Researcher: What is the target, and what is its site like?

Modeller: It is a secreted protein, or possibly one domain of it. The site is mostly helical and mixes nonpolar side chains with charged ones. Every structure and binding outcome here is a prediction, with no measurement behind it.

Researcher: The target sequence is MRRVMAAVPPQPPDPVPAPESLMRTEFAFELPRGYVDDTGVVHRSGVMRLATARDELVPLRDDRVRENAAYLTVVLLARVIERIGTVTDVHVGVVENLFASDLAFLQDMYRRINSEGHTRAAVACPECGHGFSVDVAGGRLGES

The starting design, a 65-residue helical minibinder, is SLFFEAKELLEAYQSAKREGSIPDEELESAFERLLDAIDNGESLSTIIYAMKELANAIERYRRRQ

Here is the predicted structure of the unmutated complex.
């Protein structure tokens, strides 16, 4: 039997991050068709992060969005996609050049990951200060 | 979601402006107040209220056209 002396002590700290202090905020994806870059390379893998309230509101200030509401989705996705393949600067130009099926896939993924784990937001009426709740990210935890 | 509601509201605003022919100070002031609330980092409740005010302003604008 190999005596139990196999333990070269693993000197590097555990590569696993500290999960209790860091919830999962990044999600991998595979695009149905893939992004074709300017060299013709097709990129299918990527990473999307969770959106903050700021991510969902700031795109309303974008001048392209003001002129054409269709850009709201494009600007939003450009904020939350960390990379597509080796492309790490996923700006509006990258997103607007995605195939339509890939864009639709990313919109669906966006909705799914941002709907889970979120709670209702407390909202106060500016006139009277009376509080009430609204779903911000749509986490459906029905107790039925 | 907030994003979906914001998108629908923006689309309604742009549609109303395309269909109307007369500039409207109430409509534009409501839109400007929403953008200011966002830019100033105001609370979600304040931003949602501004969105509701804009929705109402859009309806009034369409009736006046």
């Amino acid at each position: 039997m190999r005596r139990v002396m196999a333990a070269v002590p693993p000197q590097p700290p555990d590569p696993v991050p500290a999960p209790e202090s860091l919830m999962r905020t990044e999600f991998a994806f595979e695009l149905p068709r893939g992004y074709v870059d300017d060299t013709g390379v097709v990129h299918r893998s990527g990473v999307m992060r969770l959106a903050t309230a700021r991510d969902e509101l700031v795109p309303l200030r974008d001048d392209r969005v003001r002129e054409n509401a269709a850009y709201l989705t494009v600007v939003l996705l450009a904020r939350v996609i960390e990379r597509i393949g080796t492309v790490t600067d996923v700006h509006v130009g990258v997103v607007e050049n995605l195939f339509a099926s890939d864009l639709a896939f990313l919109q669906d993924m966006y909705r799914r990951i941002n709907s889970e784990g979120h709670t209702r937001a407390a909202v106060a009426c500016p006139e009277c200060g009376h509080g009430f709740s609204v779903d911000v990210a749509g986490g459906r935890l029905g107790e039925s | 979601s907030l994003f979906f509601e914001a998108k629908e509201l923006l689309e309604a605003y742009q549609s109303a402006k395309r269909e109307g022919s007369i500039p409207d100070e109430e409509l534009e002031s409501a839109f400007e107040r929403l953008l200011d609330a966002i830019d100033n980092g105001e609370s979600l409740s304040t931003i949602i209220y501004a969105m509701k005010e804009l929705a109402n302003a859009i309806e009034r604008y369409r009736r006046r056209q």

The first trial is Ser45Tyr, in the binder's helix 3. What does the serine touch?

Modeller: That is unknown, because the starting design has no reliable placement on the target. With the mutation, computed binding is about unchanged, so the start remains the working design. Tyr45 lies against the target's Val123, Ala124, Cys125 and Phe132. An aromatic ring suits such nonpolar company, but the contact brings no clear gain.

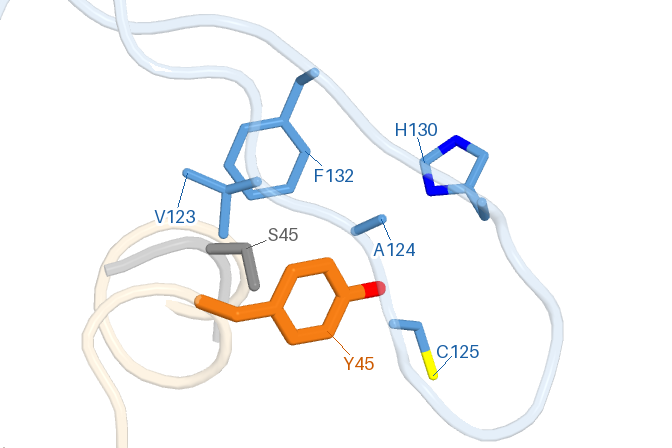
Ser45Tyr beside target Val123, Ala124, Cys125, His130 and Phe132, with the old side chain gray, the new one orange and the target's residues blue. These views use one predicted model apiece and draw its polar contacts as dashes; only those that persist from model to model count as bonds in the text.

Researcher: What about Phe3Met + Gln14Lys, both in helix 1?

Modeller: Neither original residue has a known partner. The pair ranks lower than the working design, and its position on the target is uncertain too. It trades a rigid ring for a flexible chain and adds a positive charge, and either could be responsible.

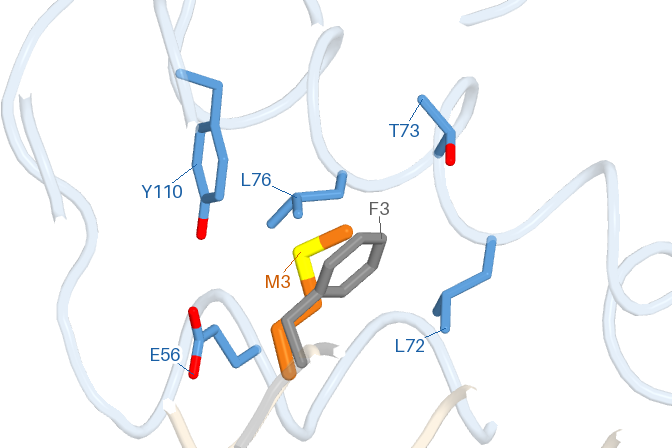
Phe3Met with target Glu56, Leu72, Thr73, Leu76 and Tyr110.

Researcher: And Ala6Leu + Gln14Glu + Phe31Tyr, spanning helices 1 and 2?

Modeller: The old contacts are again undefined. Predicted affinity is lower. The binder gains bulk at 6, a negative charge at 14 and a hydroxyl at 31, but has no dependable pose to show which matters.

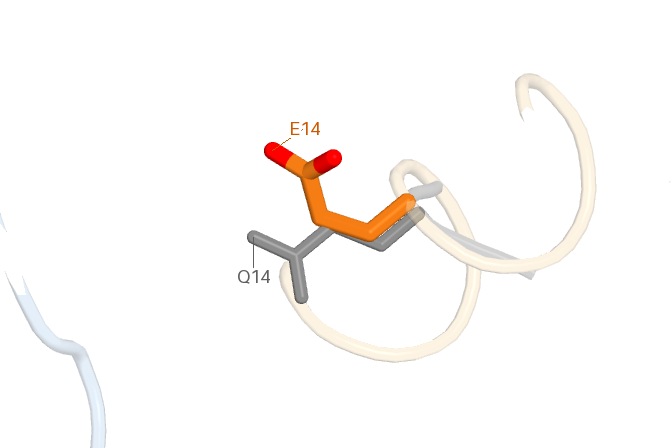
Gln14Glu, with the old binder laid onto the new pose and no target residue close enough to draw.

Researcher: Phe3Thr + Tyr49Ile replaces aromatic residues in helices 1 and 3. What happens?

Modeller: Neither ring has an assigned contact. Computed binding goes down, and the placement stays unresolved. Threonine and isoleucine branch close to the backbone and offer less flat surface than the rings, so packing or helix stability might suffer.

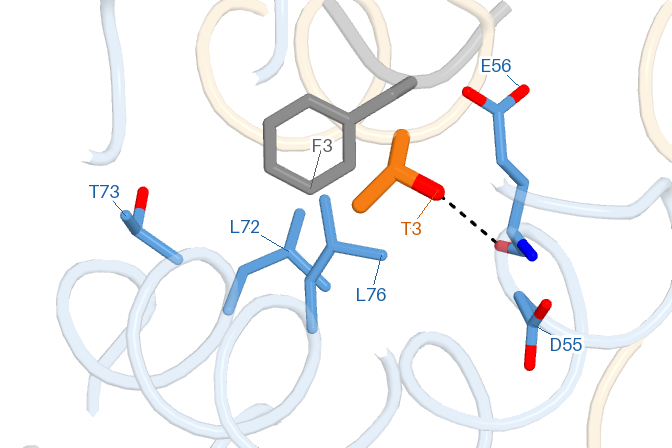
Phe3Thr with target Asp55, Glu56, Leu72, Thr73 and Leu76.

Researcher: How does Phe31Glu fare by itself?

Modeller: Phe31 is in helix 2, with no established target neighbour. The mutant ranks lower and has no trustworthy pose. Since this is the only change, I infer that position 31 prefers a ring to a carboxylate, though whether for folding or for contact is unclear.

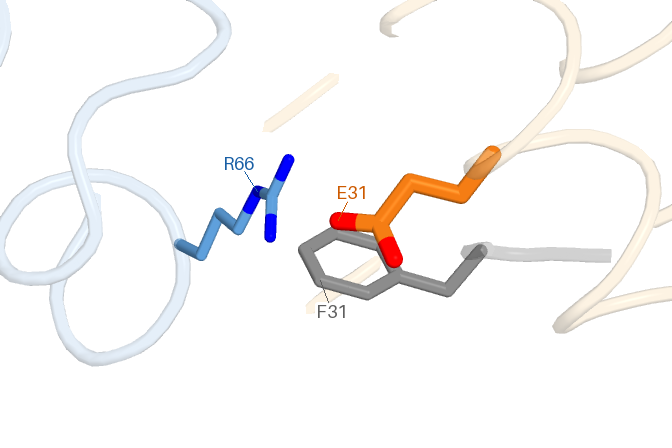
Phe31Glu with target Arg66.

Researcher: Next is Leu10Lys + Ile47Val + Tyr49Trp.

Modeller: These alter helices 1 and 3, at positions with no known contacts. Predicted affinity comes out lower, with the binder still unplaced. Charging a nonpolar position, shortening a side chain and enlarging a ring could each disturb packing, and the trial cannot separate them.

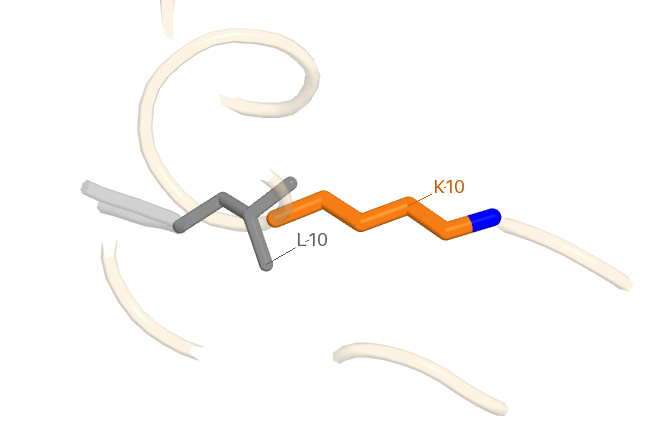
Leu10Lys, with the old binder overlaid on the new pose and no target residue within drawing range.

Researcher: What does Leu10Gln + Gln14Tyr do?

Modeller: These positions are one turn apart on helix 1, their partners undetermined. The design ranks lower. Moving the polar amide to 10 and putting a ring at 14 reshapes that face, but yields no firm interface to explain the drop.

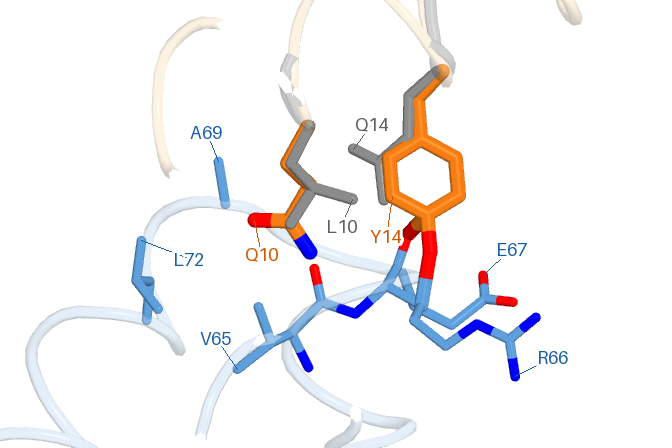
Leu10Gln + Gln14Tyr near target Val65, Arg66, Glu67, Ala69 and Leu72, with the old binder laid onto the new pose.

Researcher: And Phe3Trp + Asp39Ala?

Modeller: I cannot assign contacts to Phe3 or to Asp39, which is in helix 2. Computed binding goes down here, and the pose remains doubtful. The larger ring may fit poorly, or the lost negative charge may matter.

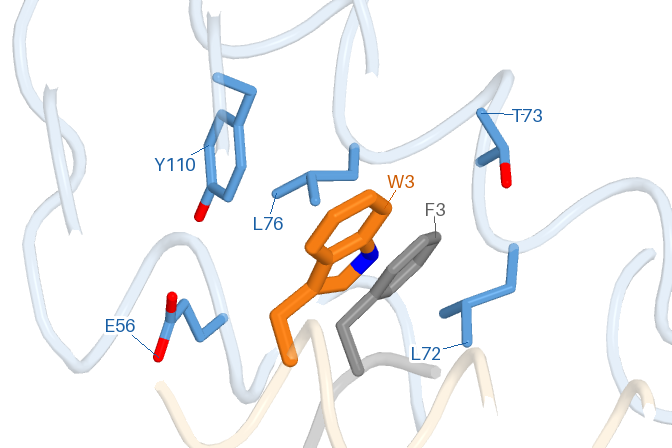
Phe3Trp with target Glu56, Leu72, Thr73, Leu76 and Tyr110.

Researcher: Take Lys7Leu in helix 1 with Ser29Asn in helix 2, so Lys7Leu + Ser29Asn.

Modeller: What the lysine and serine touch is unknown. This combination ranks lower. Leucine removes a charge and asparagine is a poor helix former, but without a settled pose these are only possible causes.

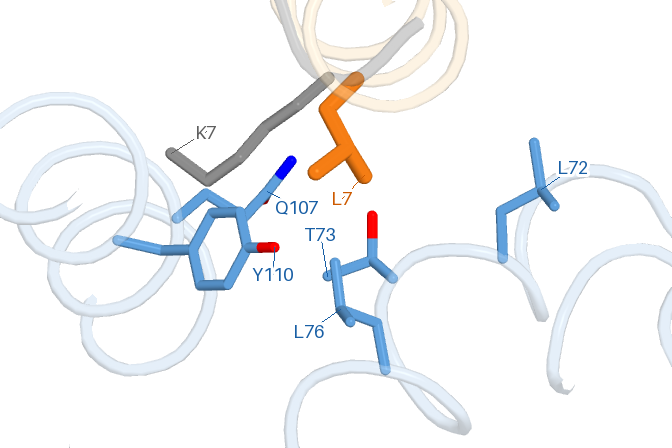
Lys7Leu near target Leu72, Thr73, Leu76, Gln107 and Tyr110, with the old binder overlaid on the new pose.

Researcher: What about Leu2Ala + Ile38His + Asp39His?

Modeller: Leu2 begins helix 1 and the others end helix 2, all without defined partners. The predicted affinity is lower, and no clear interface forms. The design gives up aliphatic surface and an acid together, so either kind of loss could count.

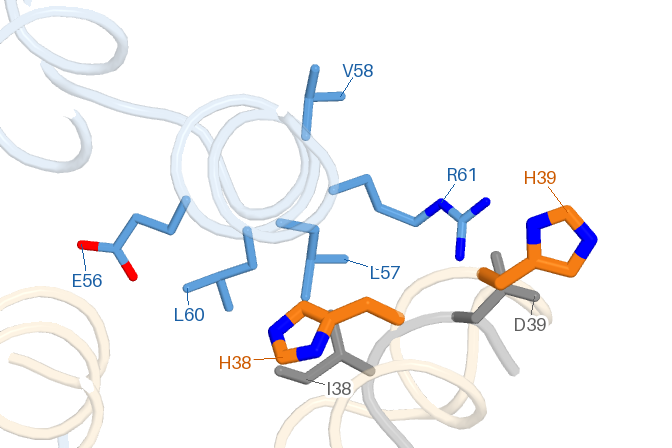
Ile38His + Asp39His with target Glu56, Leu57, Val58, Leu60 and Arg61.

Researcher: Gln14Tyr returns in Lys7Gln + Gln14Tyr. How does that go?

Modeller: Both helix 1 residues start without assigned contacts. The result ranks lower, again with an uncertain placement. Tyr14 has now appeared in two lower-ranking designs, which casts some suspicion on it, but it has a companion mutation each time.

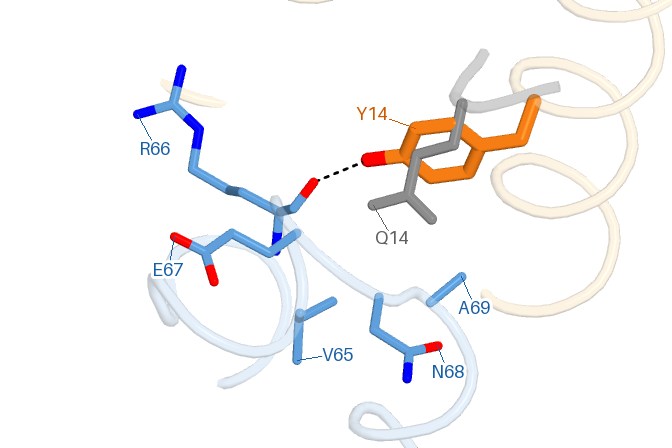
Gln14Tyr with target Val65, Arg66, Glu67, Asn68 and Ala69.

Researcher: And Leu35Gln + Ser45Met, in helices 2 and 3?

Modeller: Neither has a known target neighbour beforehand. Computed binding goes down, and the mutant cannot be placed reliably. Position 45 tolerates tyrosine, so making position 35 polar is a plausible cause, although methionine is not tested alone.

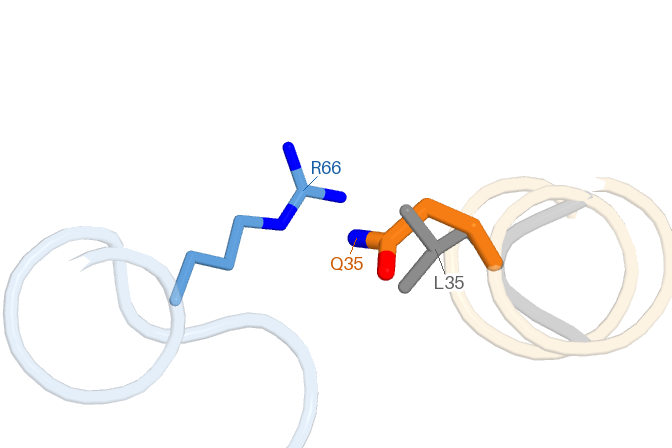
Leu35Gln near target Arg66, with the old binder laid onto the new pose.

Researcher: Phe3Val + Leu10Ile + Tyr49Phe puts nonpolar residues at all three positions. What follows?

Modeller: Their earlier contacts are unresolved. The design ranks lower, with no convincing pose. Valine is much smaller than phenylalanine, isoleucine moves the branch toward the backbone, and position 49 loses a hydroxyl. Shape may matter as well as nonpolar character.

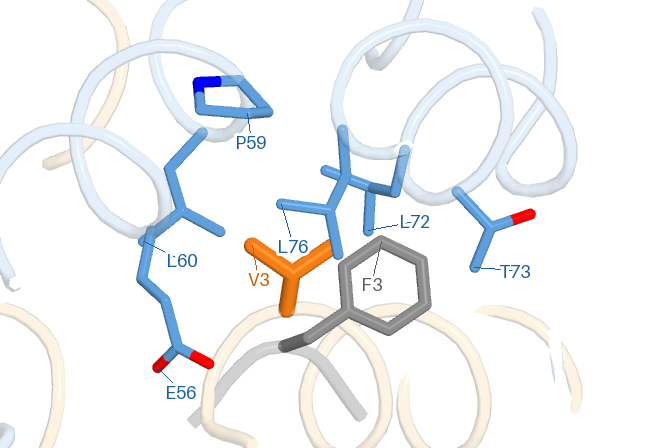
Phe3Val with target Glu56, Pro59, Leu60, Leu72, Thr73 and Leu76.

Researcher: What of Ser1Pro + Phe3Leu + Gln14Lys?

Modeller: Ser1 precedes helix 1, and none of these has an established contact. Predicted affinity is lower and the pose is still uncertain. Every design replacing Phe3, whether with methionine, threonine, tryptophan, valine or leucine, has ranked lower. That suggests phenylalanine suits the position, though other mutations always come along.

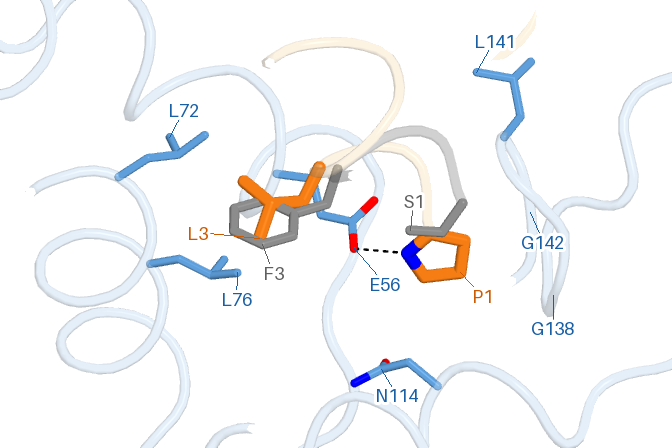
Ser1Pro + Phe3Leu with target Glu56, Leu72, Leu76, Asn114, Gly138, Leu141 and Gly142.

Researcher: Then there is Leu10Ala + Phe31Tyr + Ile48Arg, one in each helix.

Modeller: The old residues have no definable contacts. Computed binding goes up by a large margin, and this becomes the working design, with a pose clear enough to read. Binder Ala10 rests against target Ala69, and Tyr31 lies against target Arg66. Arg48 makes no consistent contact with the target.

A small residue at 10 may let helix 1 approach closely, which would fit the lower ranks of designs carrying the larger lysine, glutamine or isoleucine. A ring can lie along an arginine side chain, which may be what Phe31Glu gives up. Still, Phe31Tyr also appears in a lower-ranking design, and Arg48 could act indirectly, so no single mutation earns the credit.

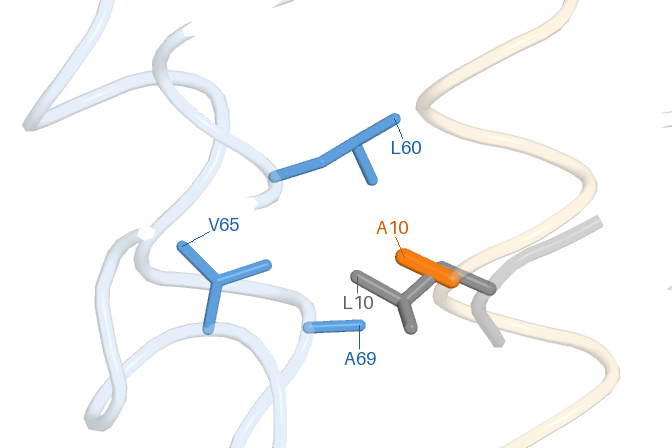
Leu10Ala with target Leu60, Val65 and Ala69.

Researcher: On that working design, what does Glu11Phe do?

Modeller: Glu11, in helix 1, touches target Ala69. With phenylalanine the design ranks higher, and the mutation is carried forward. Phe11 meets the same alanine, while binder Ala10 loses its contact there. Alanine's methyl group offers nothing to a carboxylate, so a nonpolar ring is probably the better neighbour.

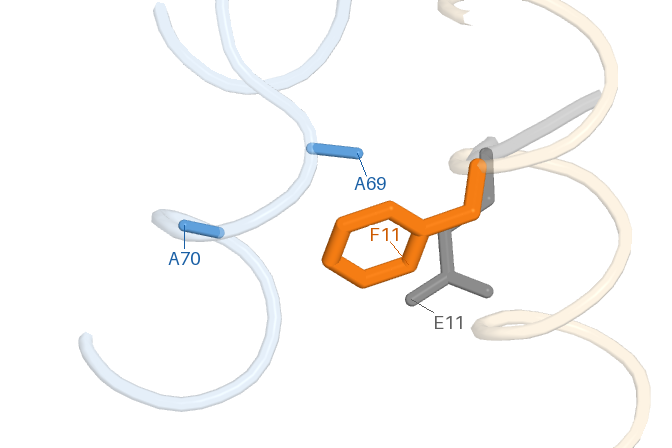
Glu11Phe with target Ala69 and Ala70.

Researcher: And Glu5Met + Gln14Glu, both in helix 1?

Modeller: Glu5 has no lasting target contact. Gln14 sits against target Ala69 and hydrogen bonds to its backbone. Predicted affinity is higher with the pair, so both join the working design. Met5 has no regular partner either. Glu14 still touches Ala69 but loses the hydrogen bond, and binder Ala10 regains its contact with Ala69.

Helix 1 may sit a little differently, but the contacts do not really explain the gain. Gln14Glu also features in an earlier, lower-ranking combination, so glutamate cannot be called generally better there.

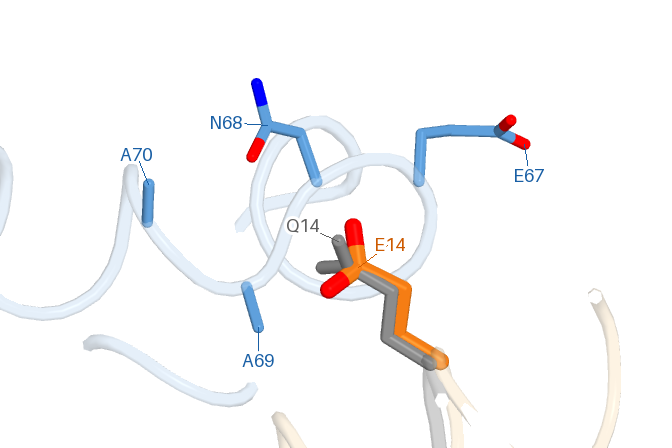
Gln14Glu with target Glu67, Asn68, Ala69 and Ala70.

Researcher: Which design is best overall?

Modeller: That one, carrying Glu5Met + Leu10Ala + Glu11Phe + Gln14Glu + Phe31Tyr + Ile48Arg. It ranks far higher than the start, and its interface is predicted with confidence.

Its sequence is SLFFMAKELAFAYESAKREGSIPDEELESAYERLLDAIDNGESLSTIRYAMKELANAIERYRRRQ

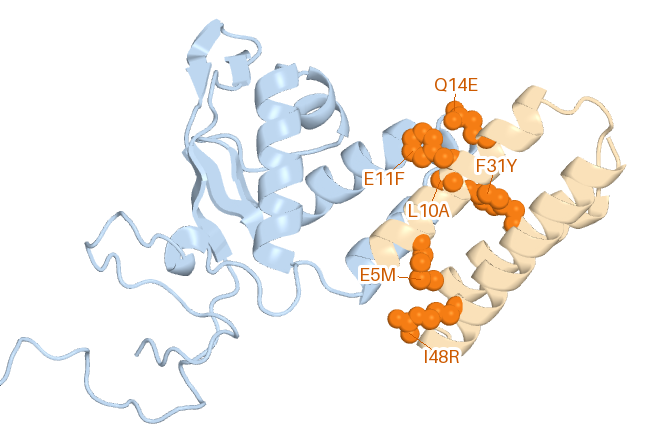
The whole final complex, with the target pale blue, the binder pale orange and the side chains that differ from the start as orange spheres.

Researcher: So what does this target want from a binder?

Modeller: The predictions favor nonpolar packing supported by acids facing the target's arginines. On binder helix 1, Leu2 meets target Ala53 and Leu57, Ala6 meets Leu60, and Lys7 lies along Leu72. Binder Phe3 packs against Glu56, Leu72 and Leu76, and its backbone hydrogen bonds to Glu56. Binder Ala10, Phe11 and Glu14 surround target Ala69, where the predictions favor a ring at 11 and, less certainly, a small side chain at 10.

Target Arg66 has the binder's Tyr13 and Tyr31 rings against it and forms salt bridges with binder Glu28 and Glu32. Target Arg61 pairs with binder Asp39. Aliphatic side chains complete the interface: binder Leu35 contacts Leu60 and Arg61, Ile38 covers those along with Leu57 and Val58, Leu44 touches Ala53, and Ile47 touches Leu57. Many of these roles are read from the final model and not tested singly.

The clearest things to avoid are glutamate in place of the ring at 31 or at 11. More tentatively, since the evidence comes from combined mutations, the predictions disfavor replacing Phe3, adding bulk at 6 or 10, making 35 or 38 polar, and removing the acid at 39.